Mutations in a minibinder against bacterial phosphoribosyl-AMP cyclohydrolase

The site on this bacterial enzyme, phosphoribosyl-AMP cyclohydrolase, posed a problem of mixed chemistry. Nonpolar side chains lay alongside acidic and basic ones and a loop rich in glycine and threonine. A binder had to cover the greasy patches without depriving polar groups of hydrogen-bond partners.

The target sequence was: MIVSHSHSDLAERYPPGSITQVVRWNDAGLVPVVTHDQRTGEVLMVAHANADALGRTLATSLATYFSRSRGGLWLKGTTSGDVQVVREVRVDCDGDVLLYLVEADGPACHTGRRSCFSWRVDDDASVHCDRPVLARMISSLLSPESPS

The starting binder, a 72-residue design with two helices, was: QADAPFNYEEVRAQYRRFRRMLRRRYARMRRENPGASAAAIERRFRRYVRRPFRRFIQRIEERAERRRRRRQ

In silico complex, binder last:
């Protein structure tokens, strides 16, 4: 028996309101999301969205994700104030990945770094972190640098 | 018709205004508690920010809903 893995590429155009049907949700009703710094081009993080998270993102321009470990829907930056204002959403060529292009002033990573991709694999296969921890939005409001 | 699900510039401006408001509230909290340590003021402020931040999010959601209704 030959197992066929066929995926249709997206059409070039879909009418307004089609996005939930355009996205190819996995068996858990999720799609991966790659979040990209619209200013610098840096990949910041990867997470997941369900249909509700995507709908909230589109309606509010505030990046919203879905994570079982966080208890479901989570709007990025709710606790720290480091929200991600979404300029653009893109869908990949076969509909199974989303790209969020965001403006985000603070860290995107829970480690406090700009990007979750802060550990480099070196030529000798060793691994090291080469990115600094940044101030979070709420902490930056408290900084003496604000009055300076 | 101009049907833009995103209102990036409006939401960006609202977020920047919200940050300015929080900065003013922090400055007031410092003035009203001159003997408190910086760490104590920071802990108090982080607790206080939670409700204003939820209201900020709610306001954005309500404006998005009103935009959808007017375009119907």

All structures and binding outcomes below came from prediction, and nothing was measured. Each candidate was made from, and compared with, the best design so far, called the incumbent. Mutations always refer to the binder.

1. E42G left computed binding essentially unchanged, and the starting design remained the incumbent. Glu42, in the binder's second helix, had only grazed target Ser139 and Leu142, and glycine kept a faint contact with Leu142. Binder Phe45 also lost its packing against target Ile138, at no evident cost.

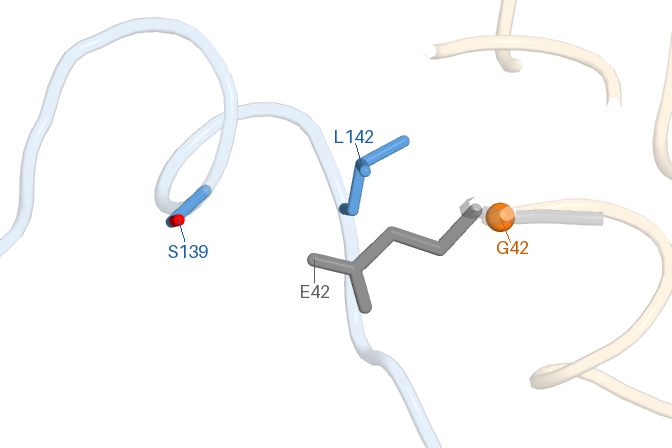
E42G beside target Ser139 and Leu142, with the old side chain in gray, the new residue in orange and the target in blue. In every panel, a dashed line is a polar contact in that particular model; the text goes by what most predictions agree on, which may be fewer bonds.

2. With R23Q, expected binding stayed about level, and the mutation was not kept. Arg23, in the binder's first helix, had rested on target Leu141, and glutamine did the same. That contact probably relied on the methylene groups common to both side chains rather than on charge.

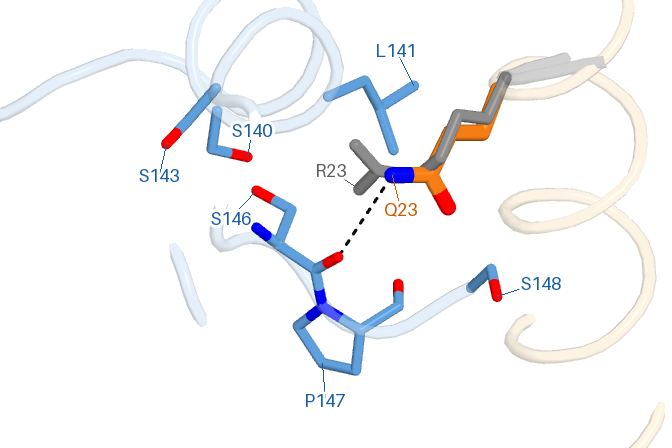
R23Q with target Ser140, Leu141 and Ser143.

3. E42Q made no appreciable difference to computed binding, so the incumbent stood. The neutral amide packed against target Leu142, which the glutamate had only brushed. Together with the glycine result, this suggested that binder position 42 contributed little.

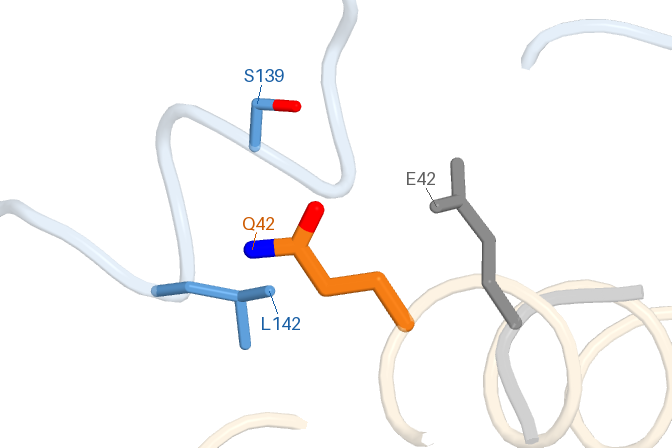
E42Q near target Ser139 and Leu142.

4. F53S was expected to be a stronger binder and became the incumbent. Phe53, in the binder's second helix, had lain across target Gly77, Thr78, Gly81 and Val83. Serine instead packed against Thr79 and hydrogen-bonded to the Gly81 backbone. Binder Tyr15 switched its hydrogen bond from that backbone to target Asp105, and binder Val49 reached target Ser80. A small hydroxyl side chain seemed to suit this polar loop better than an aromatic ring, perhaps by letting the helix settle closer.

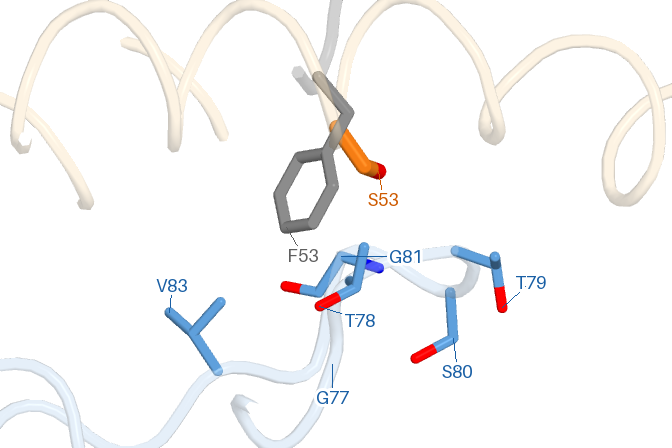
F53S against the target loop from Gly77 to Gly81, with Val83.

5. Computed binding went down with Y15F, which was discarded. Phenylalanine, in the binder's first helix, kept the tyrosine's packing on target Val83 and Val85 but could not hydrogen-bond to Asp105. The missing hydroxyl was the likely cause, and gains elsewhere, including a salt bridge from binder Glu42 to target Arg136, did not compensate.

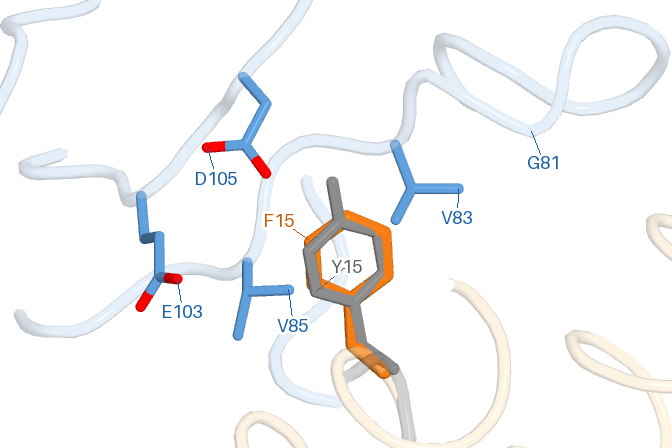
Y15F among target Val83, Val85 and Asp105.

6. P5N+F6L+I57V raised computed binding, and all three mutations were carried forward. In the binder's N-terminal loop, Phe6 had packed on target Leu58 and the stretch from Val86 to Val89, whereas leucine made no lasting contact. Asn5 skimmed that stretch and Ser61, where proline had skimmed Leu58. In the second helix, Val57 retained target Leu75 and Thr78 but gave up Val83, and binder Arg54 gained a backbone-to-backbone hydrogen bond with Thr78. Reduced bulk may have let the binder seat differently, but no single mutation could be credited.

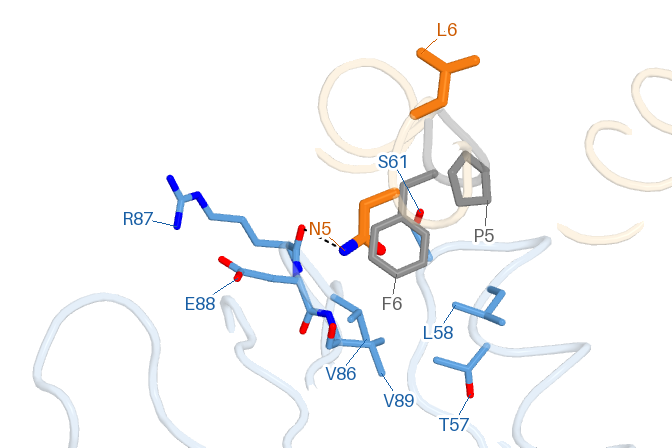
F6L and P5N near target Leu58, Ser61 and Val86 to Val89.

7. F18L+R19Q gave a candidate expected to be a weaker binder, and it was dropped. In the binder's first helix, Phe18 had made slight contact with target Gly81, and leucine made none that persisted. Arg19 had formed salt bridges with target Asp105 and Glu145, while glutamine only brushed Gly81 and Asp105. Lost charge pairing was a plausible contributor, although the two mutations were not separated.

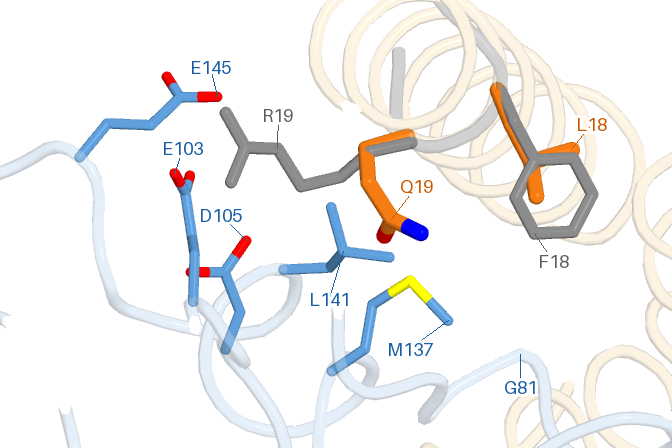
R19Q and F18L with target Gly81, Asp105 and Glu145.

8. R54K neither raised nor lowered computed binding appreciably and was not adopted. Lysine, in the binder's second helix, preserved the backbone hydrogen bond and packing with target Thr78 and added packing on Thr79. A bond between backbones does not directly involve the side chain, which may explain the tolerance in this design.

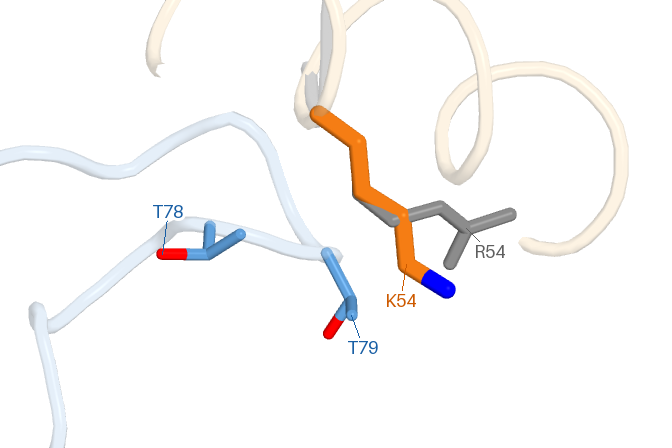
R54K beside target Thr78 and Thr79.

9. For N5Q+I60L, expected binding was much the same, and the incumbent was retained. Binder Gln5 grazed target Leu58 instead of Ser61 and the Val86 stretch. In the second helix, Leu60 kept the isoleucine's contact with target Leu62 but lost Thr60. New packing by binder Ala4, Leu6 and Val11 brought no net benefit.

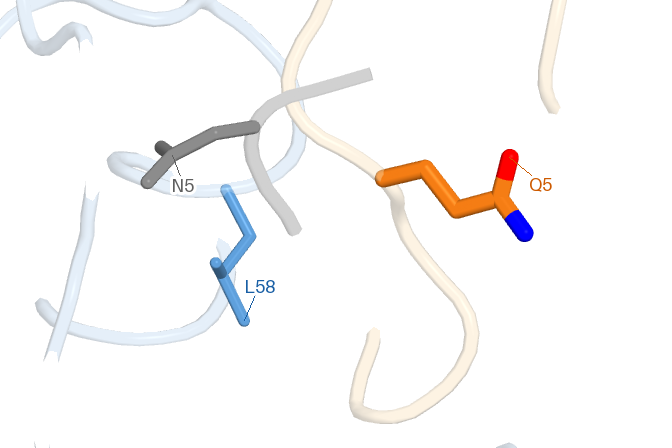
N5Q near target Leu58, with the old binder laid onto the new pose.

10. Computed binding held steady with R30K, which was set aside. Neither arginine nor lysine at this position in the binder's first helix made sustained contact with the target. Little effect was unsurprising for a swap that conserved charge away from the interface.

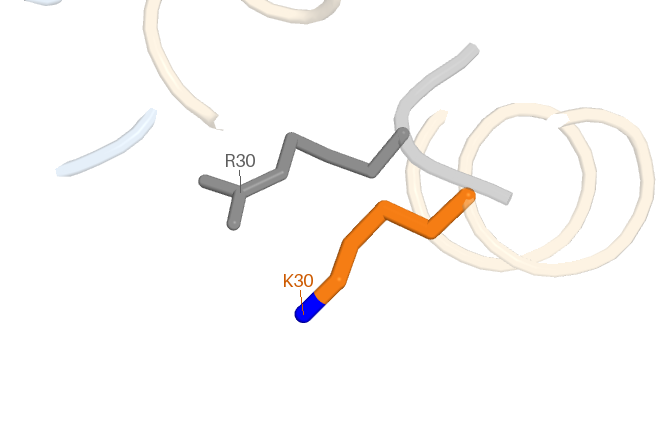
R30K, with no target residue close enough to be drawn.

11. R19V+R23D+R50Q was expected to bind about as well as the incumbent and did not replace it. Binder Val19 lost the salt bridges to target Asp105 and Glu145. Asp23 gave up the arginine's own bridge to Glu145 and its hydrogen bonds to the Leu141 and Ser143 backbones. Meanwhile, binder Gln50 packed more fully on target Thr79, and new hydrogen bonds linked binder Asn7 to target Ala59 and Ser61, and binder Tyr15 to the Asp105 backbone. These gains may have offset the losses. Arg19 was evidently not indispensable, so its loss might not fully explain candidate 7.

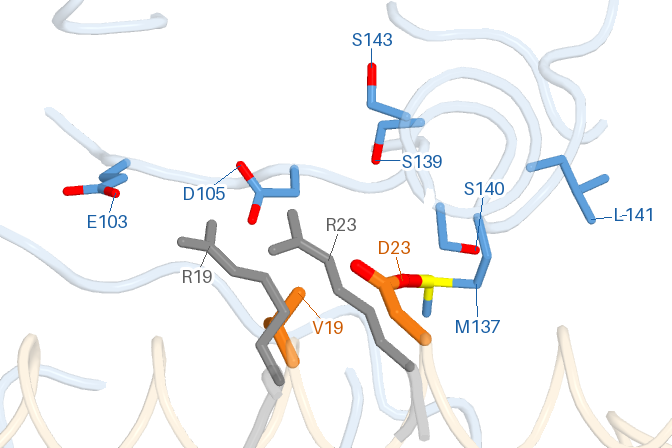
R23D and R19V with target Asp105, Met137, Ser139, Ser140 and Leu141.

12. With R19M+S53R, computed binding went down sharply, and both mutations were rejected. Binder Met19 had no persistent contact in place of the arginine's salt bridges. Binder Arg53 lay on target Thr78 and Gly81 without the serine's backbone hydrogen bond, and the bond from binder Tyr15 to target Asp105 also disappeared. Because the previous candidate had tolerated losing Arg19, crowding at position 53 was the likelier explanation, though it was not isolated.

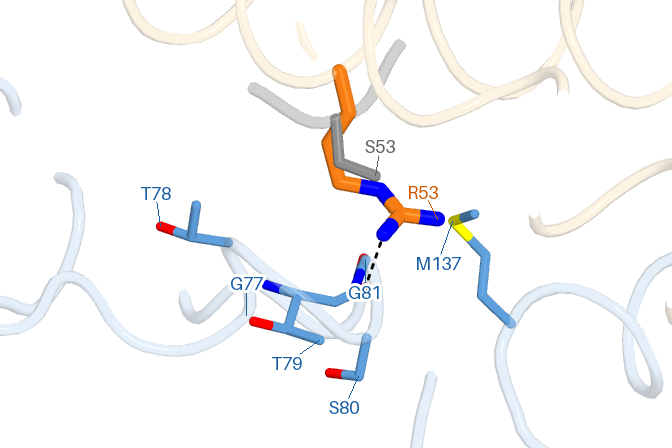
S53R against target Thr78, Thr79, Gly81 and Met137.

13. S53L was expected to be a weaker binder, leaving serine in the incumbent. Leucine packed on target Thr78, Thr79 and Gly81, but its side chain could not hydrogen-bond, and the binder shifted position. Binder Tyr15 turned from target Asp105 back to the Gly81 backbone, the arrangement seen with Phe53. This single mutation supported the inference that the loop preferred a small polar partner to extra nonpolar surface.

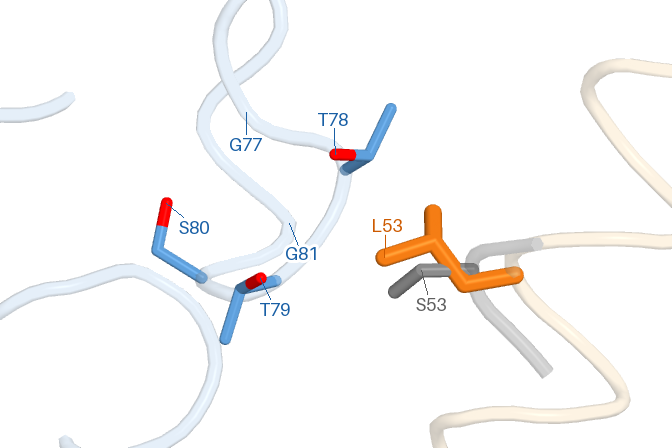
S53L against the target loop from Gly77 to Gly81.

14. Computed binding went up with N7S+R12L, and this candidate became the incumbent. Binder Ser7, like the asparagine, only grazed target Ser61. In the first helix, Leu12 exchanged a salt bridge with target Glu103 for packing on Val85 and Glu103. The binder's N-terminal loop also engaged: Asn5 packed on target Ala59, and the Leu6 backbone hydrogen-bonded to Ala59 and Ser61. Better cover of the nonpolar strand and a better-anchored loop could each have helped, and their shares were unresolved.

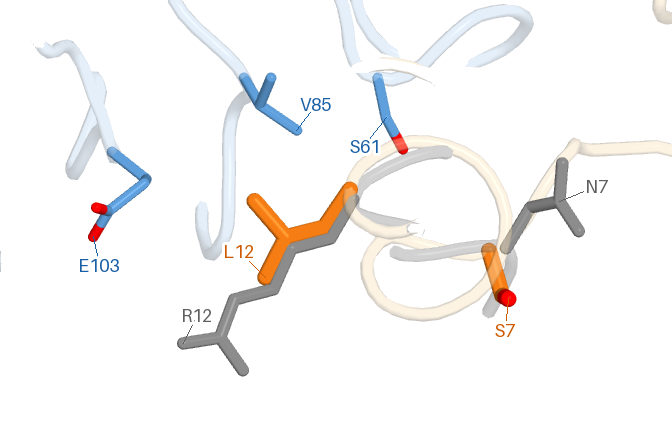
R12L and N7S with target Ser61, Val85 and Glu103.

15. R54K, applied to this incumbent, caused a large fall in computed binding and was discarded. Binder Arg54 had packed on target Thr78 and shared a backbone hydrogen bond with it, but the lysine variant could not be placed reliably on the target. The contacts did not explain the contrast with candidate 8. The effect may have depended on the intervening mutations or reflected instability in the prediction.

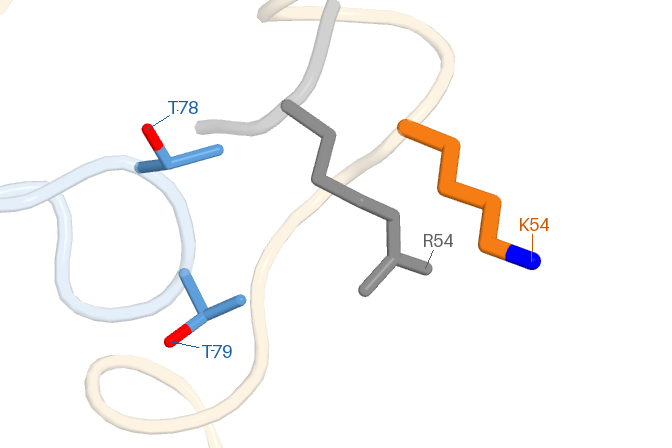
R54K near target Thr78 and Thr79, with the variant laid onto the earlier design's pose.

16. Y8F+R46K+R54K was expected to be a much weaker binder and was not kept. In the incumbent, Tyr8 of the first helix had packed on target Val85, Val86, Arg87 and Glu103, while Arg46 of the second sat near the like charge of target Arg136. No dependable binding arrangement emerged for the variant. Since R54K alone had done the same, nothing could be concluded about the other two mutations.

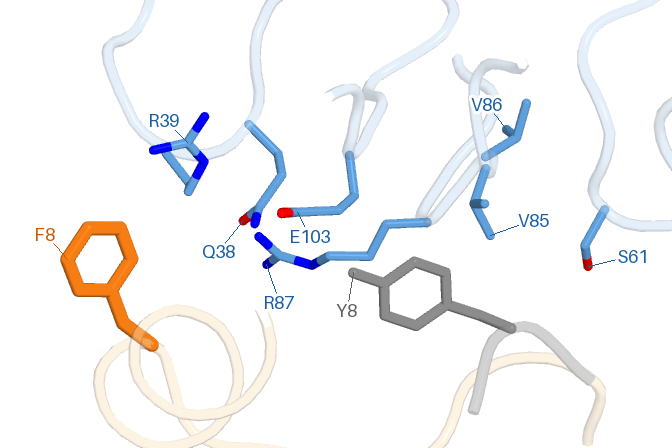
Y8F near target Val85, Val86, Arg87 and Glu103, with the variant laid onto the earlier design's pose.

17. Y26Q+R30M+S53Y lowered computed binding, and the incumbent stayed. Binder Gln26 kept the tyrosine's contact with target Leu141, added Met137 and Ile138, and hydrogen-bonded to the Met137 backbone. Binder Met30 just reached Ile138. Tyr53 spread over target Lys76 to Thr78 and Val83, bonding to the backbone of Leu75 instead of Gly81. Binder Arg54 lost its hold on target Thr78, and binder Val57 lost Leu75. The pattern again suggested too much bulk at position 53, although the other mutations may have contributed.

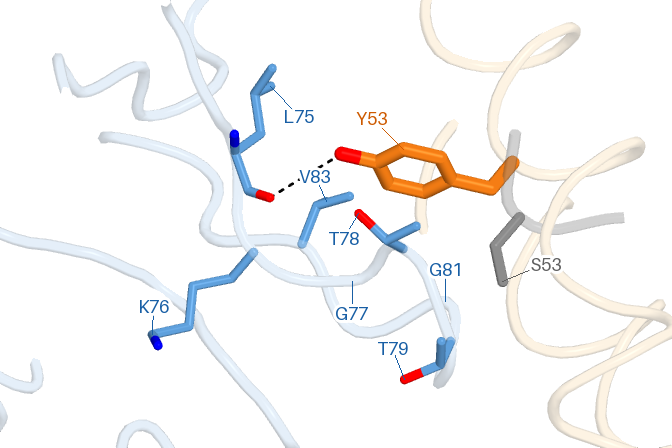
S53Y with target Leu75 to Thr79, Gly81 and Val83.

18. Y8Q was expected to be a weaker binder and was not adopted. Glutamine packed on target Arg87 and hydrogen-bonded to its backbone, but gave up the tyrosine's contacts with Val85, Val86 and Glu103. Binder Val11 also left Val85, and binder Arg16 came close to the like charge of target Arg87. The new hydrogen bond apparently could not replace a broad ring lying on the strand.

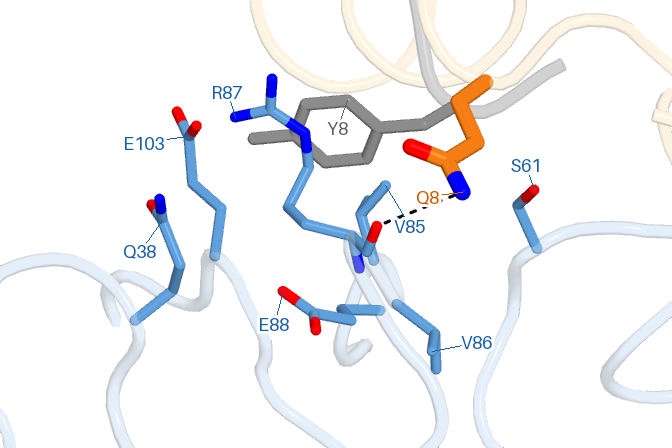
Y8Q among target Val85, Val86, Arg87 and Glu103.

Candidate 14 was the best design overall, carrying P5N+F6L+N7S+R12L+F53S+I57V. It was expected to be a far stronger binder than the starting design, and its interface was predicted with confidence.

Its sequence was: QADANLSYEEVLAQYRRFRRMLRRRYARMRRENPGASAAAIERRFRRYVRRPSRRFVQRIEERAERRRRRRQ

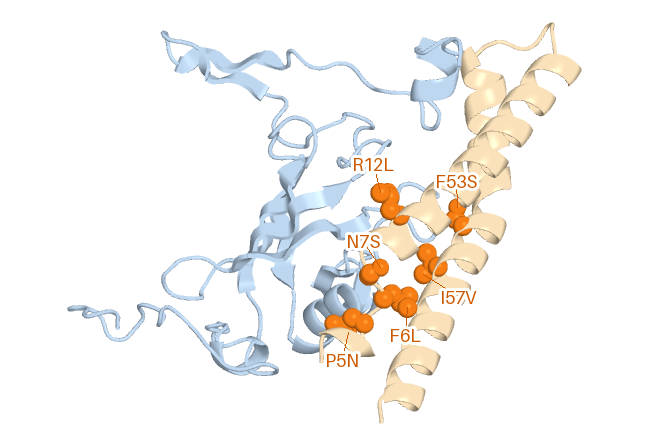
The final complex, with the target in pale blue, the binder in pale orange and side chains that differ from the start as orange spheres.

The predictions favored a binder that matched each part of the site separately. The target strand around Val85 was best covered by ring and aliphatic side chains: binder Tyr8, Val11, Tyr15 and Leu12, the last supported only as part of a pair. Tyr15 also appeared to need its hydroxyl for target Asp105. Against the loop from Gly77 to Gly81, the predictions favored a small hydrogen-bonding serine at binder position 53, with the Arg54 backbone bonded to target Thr78 and Val57 packed on Leu75. The backbone of binder Leu6 anchored the N-terminal loop to target Ala59 and Ser61. Binder Arg16 and Arg19 paired with target acidic residues, though Arg19 was replaceable in one combination, and binder positions 23, 30 and 42 tolerated substitution.

The changes to avoid, on these predictions, were bulky side chains at binder position 53, removal of the ring at 8 and loss of the hydroxyl at 15. Lysine at 54 was also a risk, although its effect differed between designs.